# Mutations in a minibinder against a STAS-like domain-containing protein

The target was a STAS-like domain-containing protein from Campylobacterales.

Target sequence: MKPIIEYDFAKKFNPYPGPRDESIGPHSGEKFKDEVLKKFFEEGQPILLNIDNTKVSFGPSFLSESFGLFAKEITLEKFNELVKVKEDTPKGKKFKKKMMEYIQYELNNDQ

Starting binder sequence: MSKREFLLESRDAYREGKMTPESMQKFHEMMIELDLAKIVKALGGEVSEEELKPENLNFDNLEFIIIKLLQVF

In silico complex, binder last:
């Protein structure tokens, strides 16, 4: 079991979360899922996701395409083992709540 | 450049899939300077101050915000 590492979204990906996919624009939910989340999952590397340094909010399309679809693909149980959210701030707590809402939406959408 | 011209350019860029991180930064910076109470009043309460807060900007609400601001500017 690898020790958890911090992933600073703004520094390592982008301060401005993008649209659903790359055909619409850059730094998309699709790109984050395929290049970041899937990589950590394949490596068995749990992360503490820090979104505190982002400049704008995460849109529903980004959340659904990245976290929602990813959690659906690997199961919610494995997602919760892999991804923790830094909740030291109100911003982090709000993000966690929204992220889980869109994960639940995607899990229910295939039922 | 006028605020209206900037908004029209932003709308066109958004619709053409040409918004960049730099474009979002410029738009965010413009939103920080807005007098939200005056804009909400001018729109007849059609939008809330919460919907127009700069920190709530995201790619999904960007066009909506642009269109509403074009009704004022």
């Amino acid at each position: 079991m690898k020790p958890i590492i911090e992933y600073d979204f703004a520094k390592k990906f982008n301060p401005y979360p993008g649209p659903r996919d790359e055909s619409i624009g850059p730094h998309s939910g699709e790109k984050f899922k395929d290049e970041v989340l899937k990589k950590f999952f394949e490596e068995g590397q749990p992360i503490l996701l820090n979104i505190d340094n982002t400049k704008v909010s995460f849109g529903p399309s980004f959340l659904s395409e990245s976290f929602g679809l990813f959690a659906k693909e690997i199961t919610l149980e494995k997602f919760n083992e892999l991804v923790k959210v830094k909740e030291d701030t109100p911003k982090g707590k709000k993000f966690k709540k929204k992220m889980m809402e869109y994960i639940q939406y995607e899990l229910n959408n295939d039922q | 450049m006028s605020k209206r011209e900037f908004l029209l350019e932003s709308r066109d860029a958004y619709r053409e899939g040409k918004m960049t991180p730099e474009s979002m930064q410029k738009f965010h910076e413009m939103m920080i300077e807005l007098d939200l109470a005056k804009i909400v009043k001018a729109l007849g309460g059609e939008v809330s101050e919460e919907e127009l807060k700069p920190e709530n900007l995201n790619f999904d609400n960007l066009e909506f915000i642009i269109i509403k601001l074009l009704q004022v500017f």

Nothing was measured in the laboratory; all structures and outcomes were computed.

## Q25W/F59A

Binder Q25, in the second helix, rested against target Y16, and binder F59, in a loop, lay on target G18 and P19. With Q25W/F59A, predicted affinity fell sharply, and the starting design remained the incumbent. The mutant could not be placed reliably on the target. Losing the phenyl ring or crowding target Y16 with tryptophan could each have been responsible.

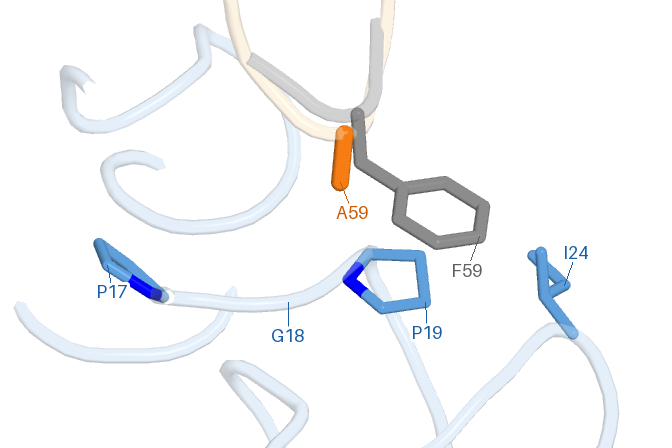
F59A near target P17, G18, P19 and I24, with the old side chain in gray, the new one in orange and target residues in blue. Dashes in these pictures mark polar contacts in a single prediction; the text goes by what most predictions agree on, which may be fewer bonds.

## F59L

This mutation replaced only the ring that covered target G18 and P19. F59L greatly weakened predicted binding and was dropped. No dependable binding mode emerged. Leucine is also hydrophobic, so the site probably needed a flat aromatic face, which suits a proline ring and the exposed backbone of glycine.

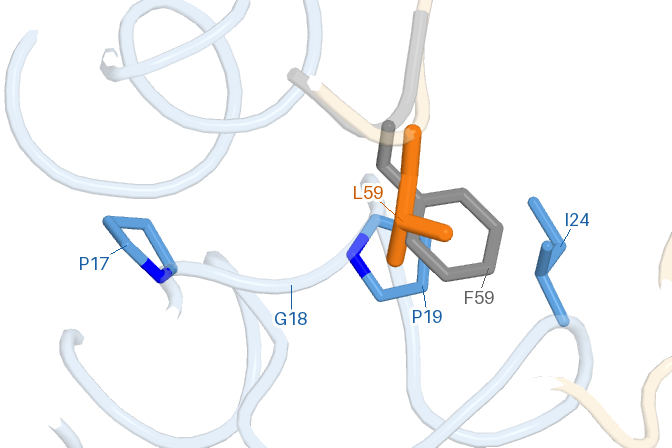
F59L, laid onto the earlier design's pose, near target P17, G18, P19 and I24.

## E55R

Binder loop residue E55 formed a backbone-to-backbone hydrogen bond with target S57. In silico, E55R lowered affinity substantially, and the incumbent stood. The mutant's position on the target was uncertain. Arginine can make the same backbone bond, so the side chain apparently mattered in a way that this contact did not reveal.

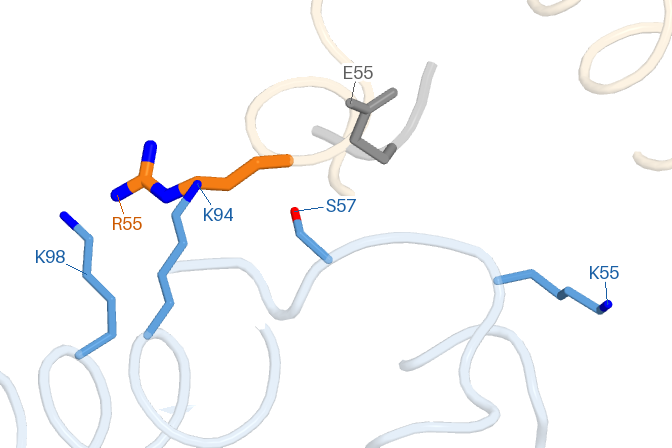
E55R, laid onto the earlier design's pose, with target K55, S57, K94 and K98.

## L57M

Binder L57, in the same loop, leaned on target V56 and hydrogen-bonded through its backbone to target S57. With L57M, predicted affinity stayed about where it was, and leucine was kept. Methionine reproduced both the packing and the bonds, probably because it is similarly sized, nonpolar and unbranched near the backbone.

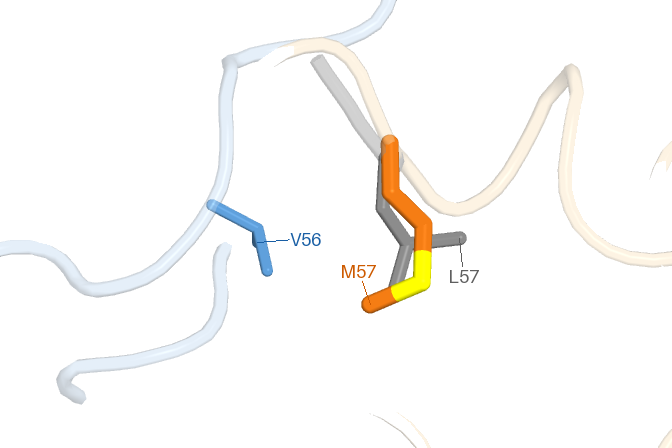
L57M beside target V56.

## D60T

Binder loop residue D60 sat against target G59, P60 and S61, hydrogen-bonding to both the backbone and side chain of S61. D60T weakened modelled binding and was not retained. The mutant lacked a reliable placement. Target P60 and S61 lie at the start of a helix, where a carboxylate can accept bonds from exposed backbone amides, and the shorter, neutral threonine probably filled that role poorly.

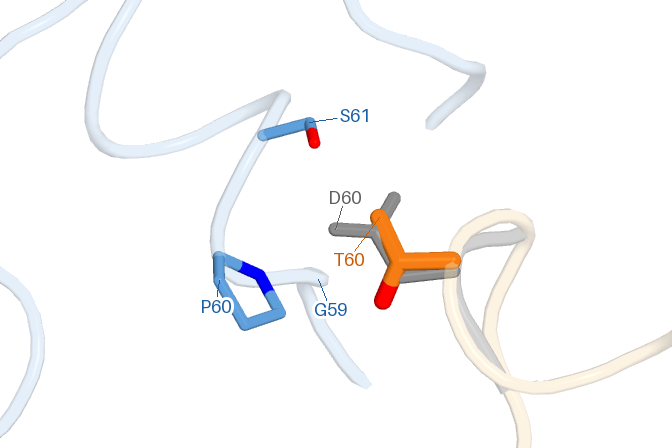
D60T, laid onto the earlier design's pose, with target G59, P60 and S61.

## L57V

Valine replaced the binder leucine that contacted target V56 and bonded to target S57. The calculations indicated lower affinity for L57V, leaving the incumbent in place. V57 kept the backbone-to-backbone bond but lost its other bond to target S57 and its packing on target V56, which binder M24 now touched. Unlike leucine and methionine, valine may have been too short to reach.

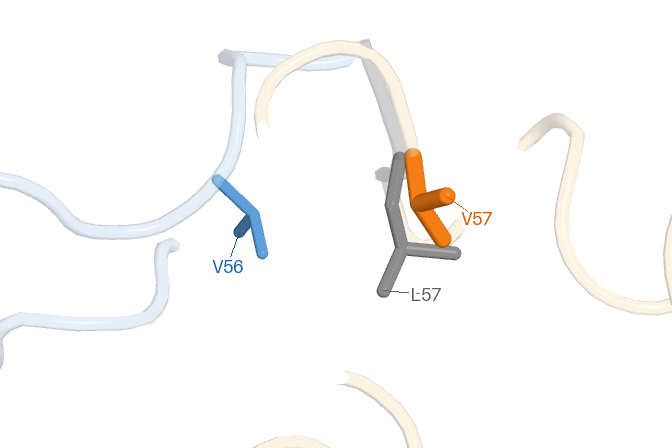
L57V beside target V56.

## P54A/F59Y

Binder loop residue P54 only grazed target V56, while binder F59 covered target G18 and P19. With P54A/F59Y, predicted affinity rose, and this mutant became the incumbent. A54 remained marginal to the interface, whereas Y59 kept the ring's contacts and also reached target I24. A larger aromatic footprint or a loop freed from proline could have helped; the two mutations were not separated.

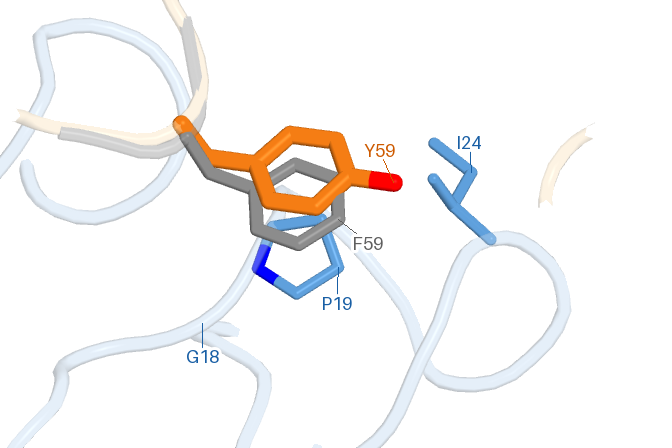
F59Y with target G18, P19 and I24.

## P21S/E49D/N56D

Binder P21, in the second helix, touched target P26. In the binder loop, E49 had no persistent target contact, and the N56 backbone bonded to target S57. P21S/E49D/N56D strengthened predicted binding, and all three mutations were carried forward. S21 hydrogen-bonded to target H27, D49 still made no lasting contact, and D56 added a salt bridge to target K94 while keeping its backbone bond. Either new polar interaction might have contributed, but this mutant alone could not show which.

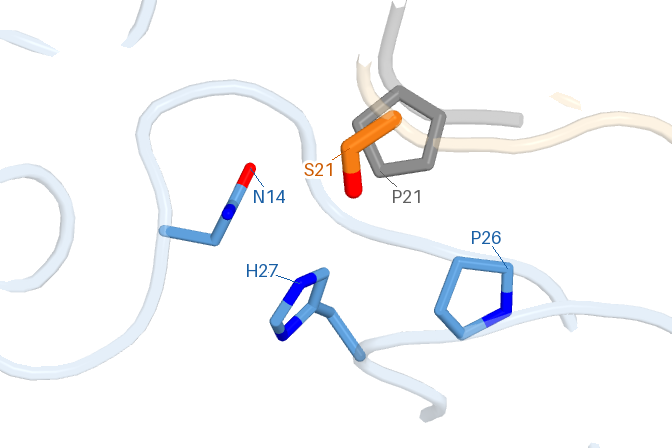
P21S with target N14, P26 and H27.

## N58P

Binder loop residue N58 hydrogen-bonded to target S57 and fitted against target F58 and G59. In silico, N58P lowered affinity severely and was rejected. No well-defined complex was obtained. Proline removes the side-chain amide and constrains the backbone, either of which could have disrupted this closely bonded stretch.

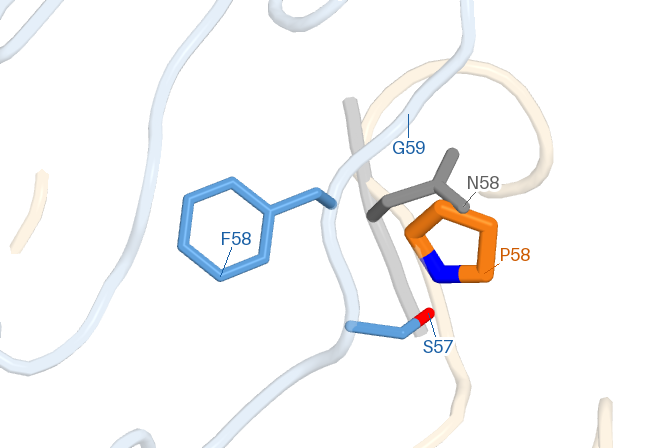
N58P with target S57, F58 and G59.

## D56N

This reversion removed the binder aspartate that formed a salt bridge with target K94 and a backbone bond with target S57. With D56N, computed affinity rose, giving a new incumbent. N56 kept the backbone bond and lost the salt bridge, so the contacts did not explain the gain. The ion pair may not have repaid the cost of stripping water from its charges. The earlier improvement therefore appeared to come from P21S, E49D or both.

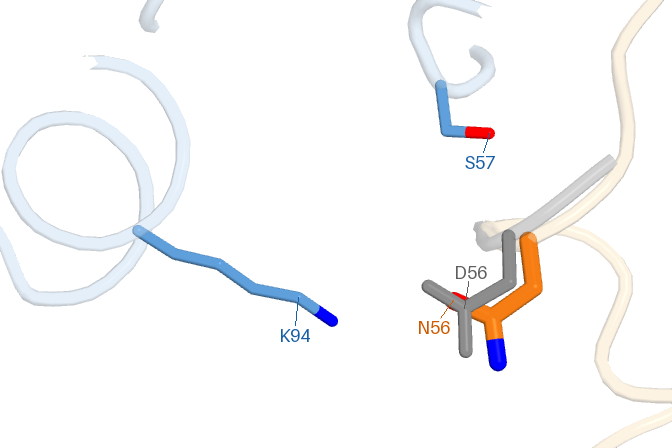
D56N with target S57 and K94.

## H28F/A54W

Binder H28, in the second helix, contacted target Y16, K55 and V56 and hydrogen-bonded to the K55 backbone. Binder A54 only brushed target V56. H28F/A54W markedly weakened predicted binding, and neither mutation was kept.

F28 still touched target Y16 and V56 but lost target K55. W54 spread over target K55, V56, S57 and K91, and its backbone bonded to S57. Meanwhile, binder E55 and N56 lost their bonds to target S57, and binder S21 lost one to target N14. New packing by binder S21 on target P26 and H27, and by binder M24 on P26, suggested a shifted interface in which added bulk did not make up for the lost hydrogen bonds.

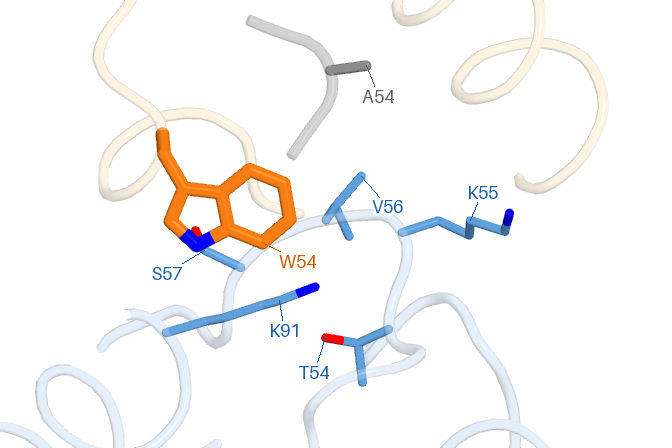
A54W with target T54, K55, V56, S57 and K91, the old binder laid onto the new pose.

## E55M

Methionine replaced the binder glutamate whose backbone paired with target S57. E55M was predicted to lower affinity steeply and was discarded. As with arginine, the mutant had no reliable placement. A long, uncharged side chain was insufficient, suggesting that the carboxylate played some part.

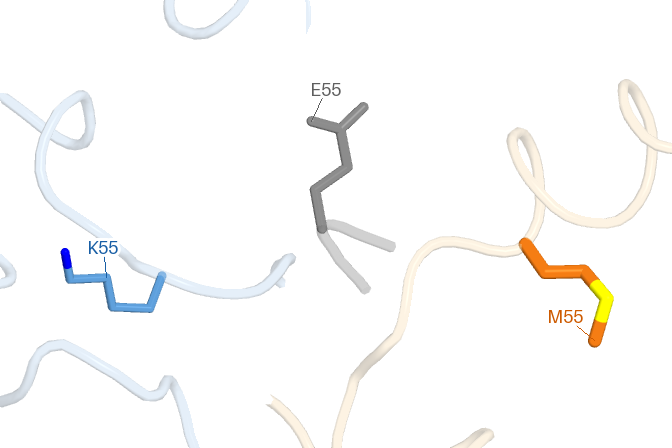
E55M, laid onto the earlier design's pose, beside target K55.

## E55D

This mutation shortened the same binder residue, paired with target S57, while preserving its charge. With E55D, predicted affinity fell sharply, and glutamate was retained. The backbone bond survived, so the contacts did not account for the loss. Taken together, the three substitutions suggested that both the charge and the length of glutamate were needed, perhaps to hold the loop's shape.

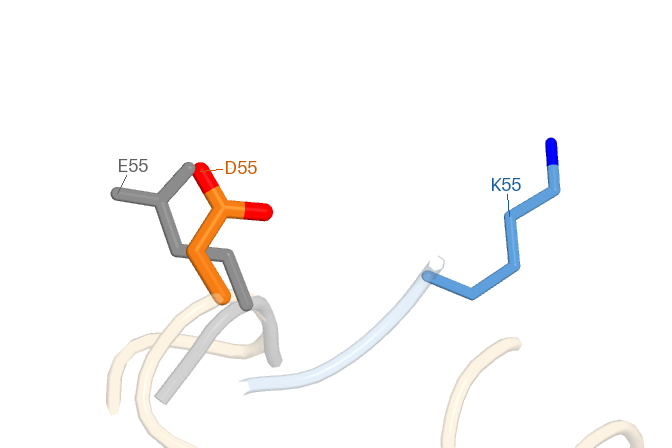
E55D beside target K55.

## M24I/Q25N

Binder M24 and Q25, neighbors in the second helix, both rested on target Y16. M24I/Q25N greatly weakened modelled binding, and the incumbent was unchanged. Both new residues still touched target Y16, leaving no missing contact to explain the result. Their shorter side chains may have fitted the ring less well, and both favor helices less than the residues they replaced.

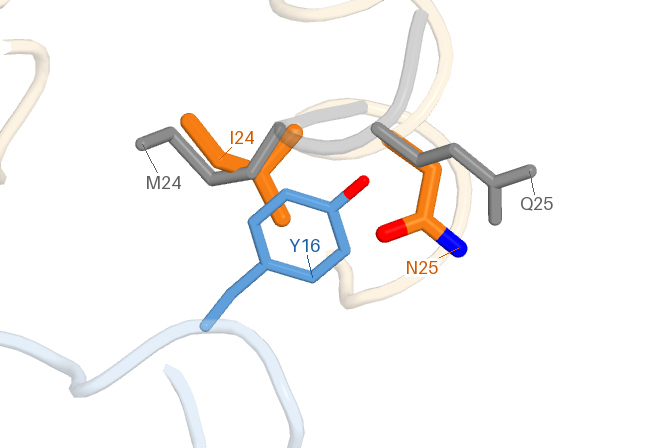
M24I and Q25N beside target Y16.

## Y59S

In the incumbent, binder Y59 lay over target G18 and P19. In silico, Y59S reduced affinity by a wide margin, and tyrosine stayed. S59 hydrogen-bonded to the target G18 backbone and still touched target P19, but packing on G18 was lost, as was that of binder N58 on target F58. Consistent with the leucine result, a hydroxyl group seemed no substitute for an aromatic ring.

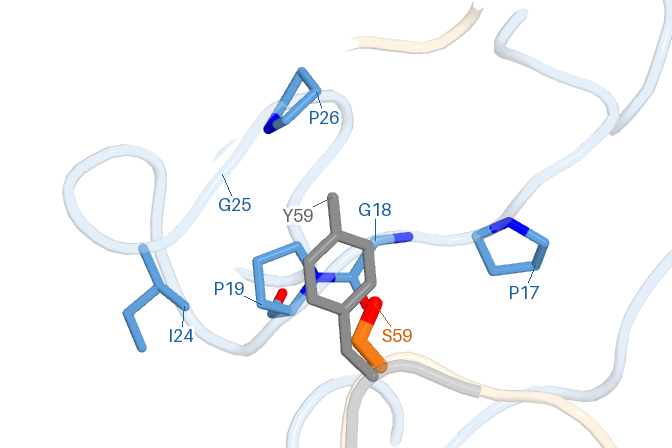
Y59S with target P17, G18, P19, I24, G25 and P26.

## M24Q/Y59F

Binder M24 contacted target Y16, and binder Y59 covered target G18 and P19. With M24Q/Y59F, predicted affinity dropped heavily, and the pair was rejected. The mutant's binding mode was unresolved. Phenylalanine had occupied this site in the starting design, which cast some suspicion on the polar glutamine, but loss of the tyrosine hydroxyl could also have mattered.

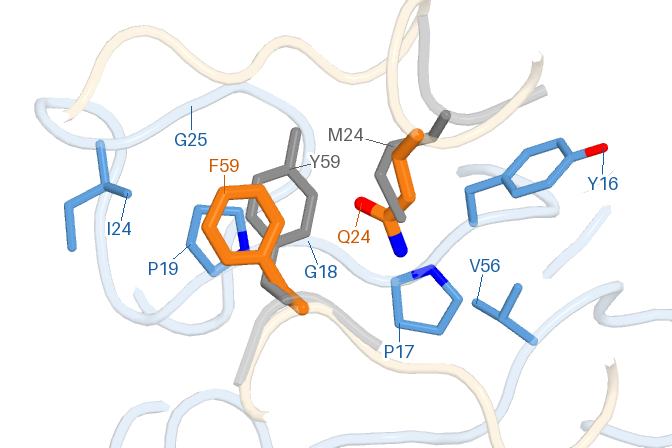
M24Q and Y59F with target Y16, P17, G18, P19, I24, G25 and V56.

## M19F

Binder loop residue M19 made only glancing contact with target G25 and P26. M19F strengthened predicted binding and became the incumbent. F19 was equally peripheral, but binder M24 gained packing on target V56, while binder S21 lost its hydrogen bond to target N14. The benefit was probably indirect, perhaps through a small adjustment of the adjacent helix.

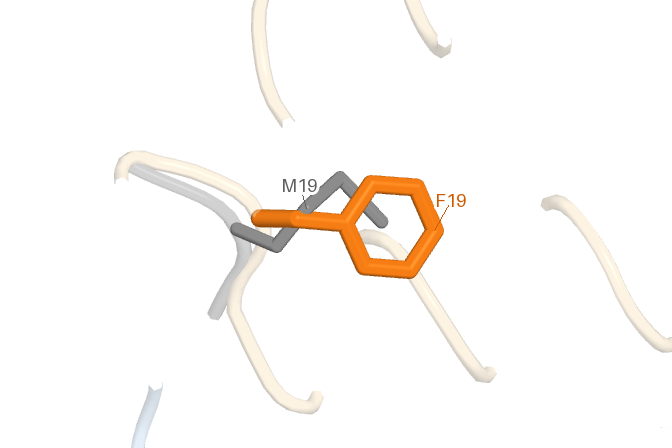
M19F, with no target residue close enough to be drawn.

## Final design

The best design carried M19F/P21S/E49D/P54A/F59Y. Its interface was modelled with confidence, and its predicted binding was far stronger than that of the starting design.

Final binder sequence: MSKREFLLESRDAYREGKFTSESMQKFHEMMIELDLAKIVKALGGEVSDEELKAENLNYDNLEFIIIKLLQVF

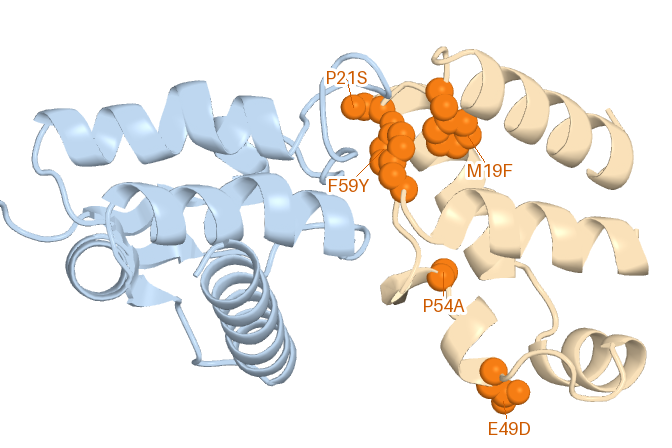
The final complex, with the target in pale blue, the binder in pale orange and side chains that differ from the start as orange spheres.

## What the predictions favored

The interface centered on binder loop residues 55 to 60. The backbones of binder E55, N56 and L57 bonded to target S57, as did binder N58. The predictions favored glutamate at 55, asparagine over aspartate at 56, and leucine or methionine at 57 against target V56. They also favored asparagine at 58, an aromatic ring at 59 over target G18 and P19, and aspartate at 60 to bond with target S61.

The second helix supplied the other contact surface, with binder M24 and Q25 on target Y16 and binder H28 bonded to the target K55 backbone. These positions were changed only in double mutants, so the case for keeping each was less certain. At the edge of the interface, phenylalanine was preferred to methionine at binder position 19.

The predictions argued against arginine, methionine or aspartate at binder position 55, valine at 57, proline at 58, nonaromatic residues at 59 and threonine at 60. Neither a salt bridge to target K94 nor extra bulk that came at the expense of the bonds to target S57 improved predicted binding.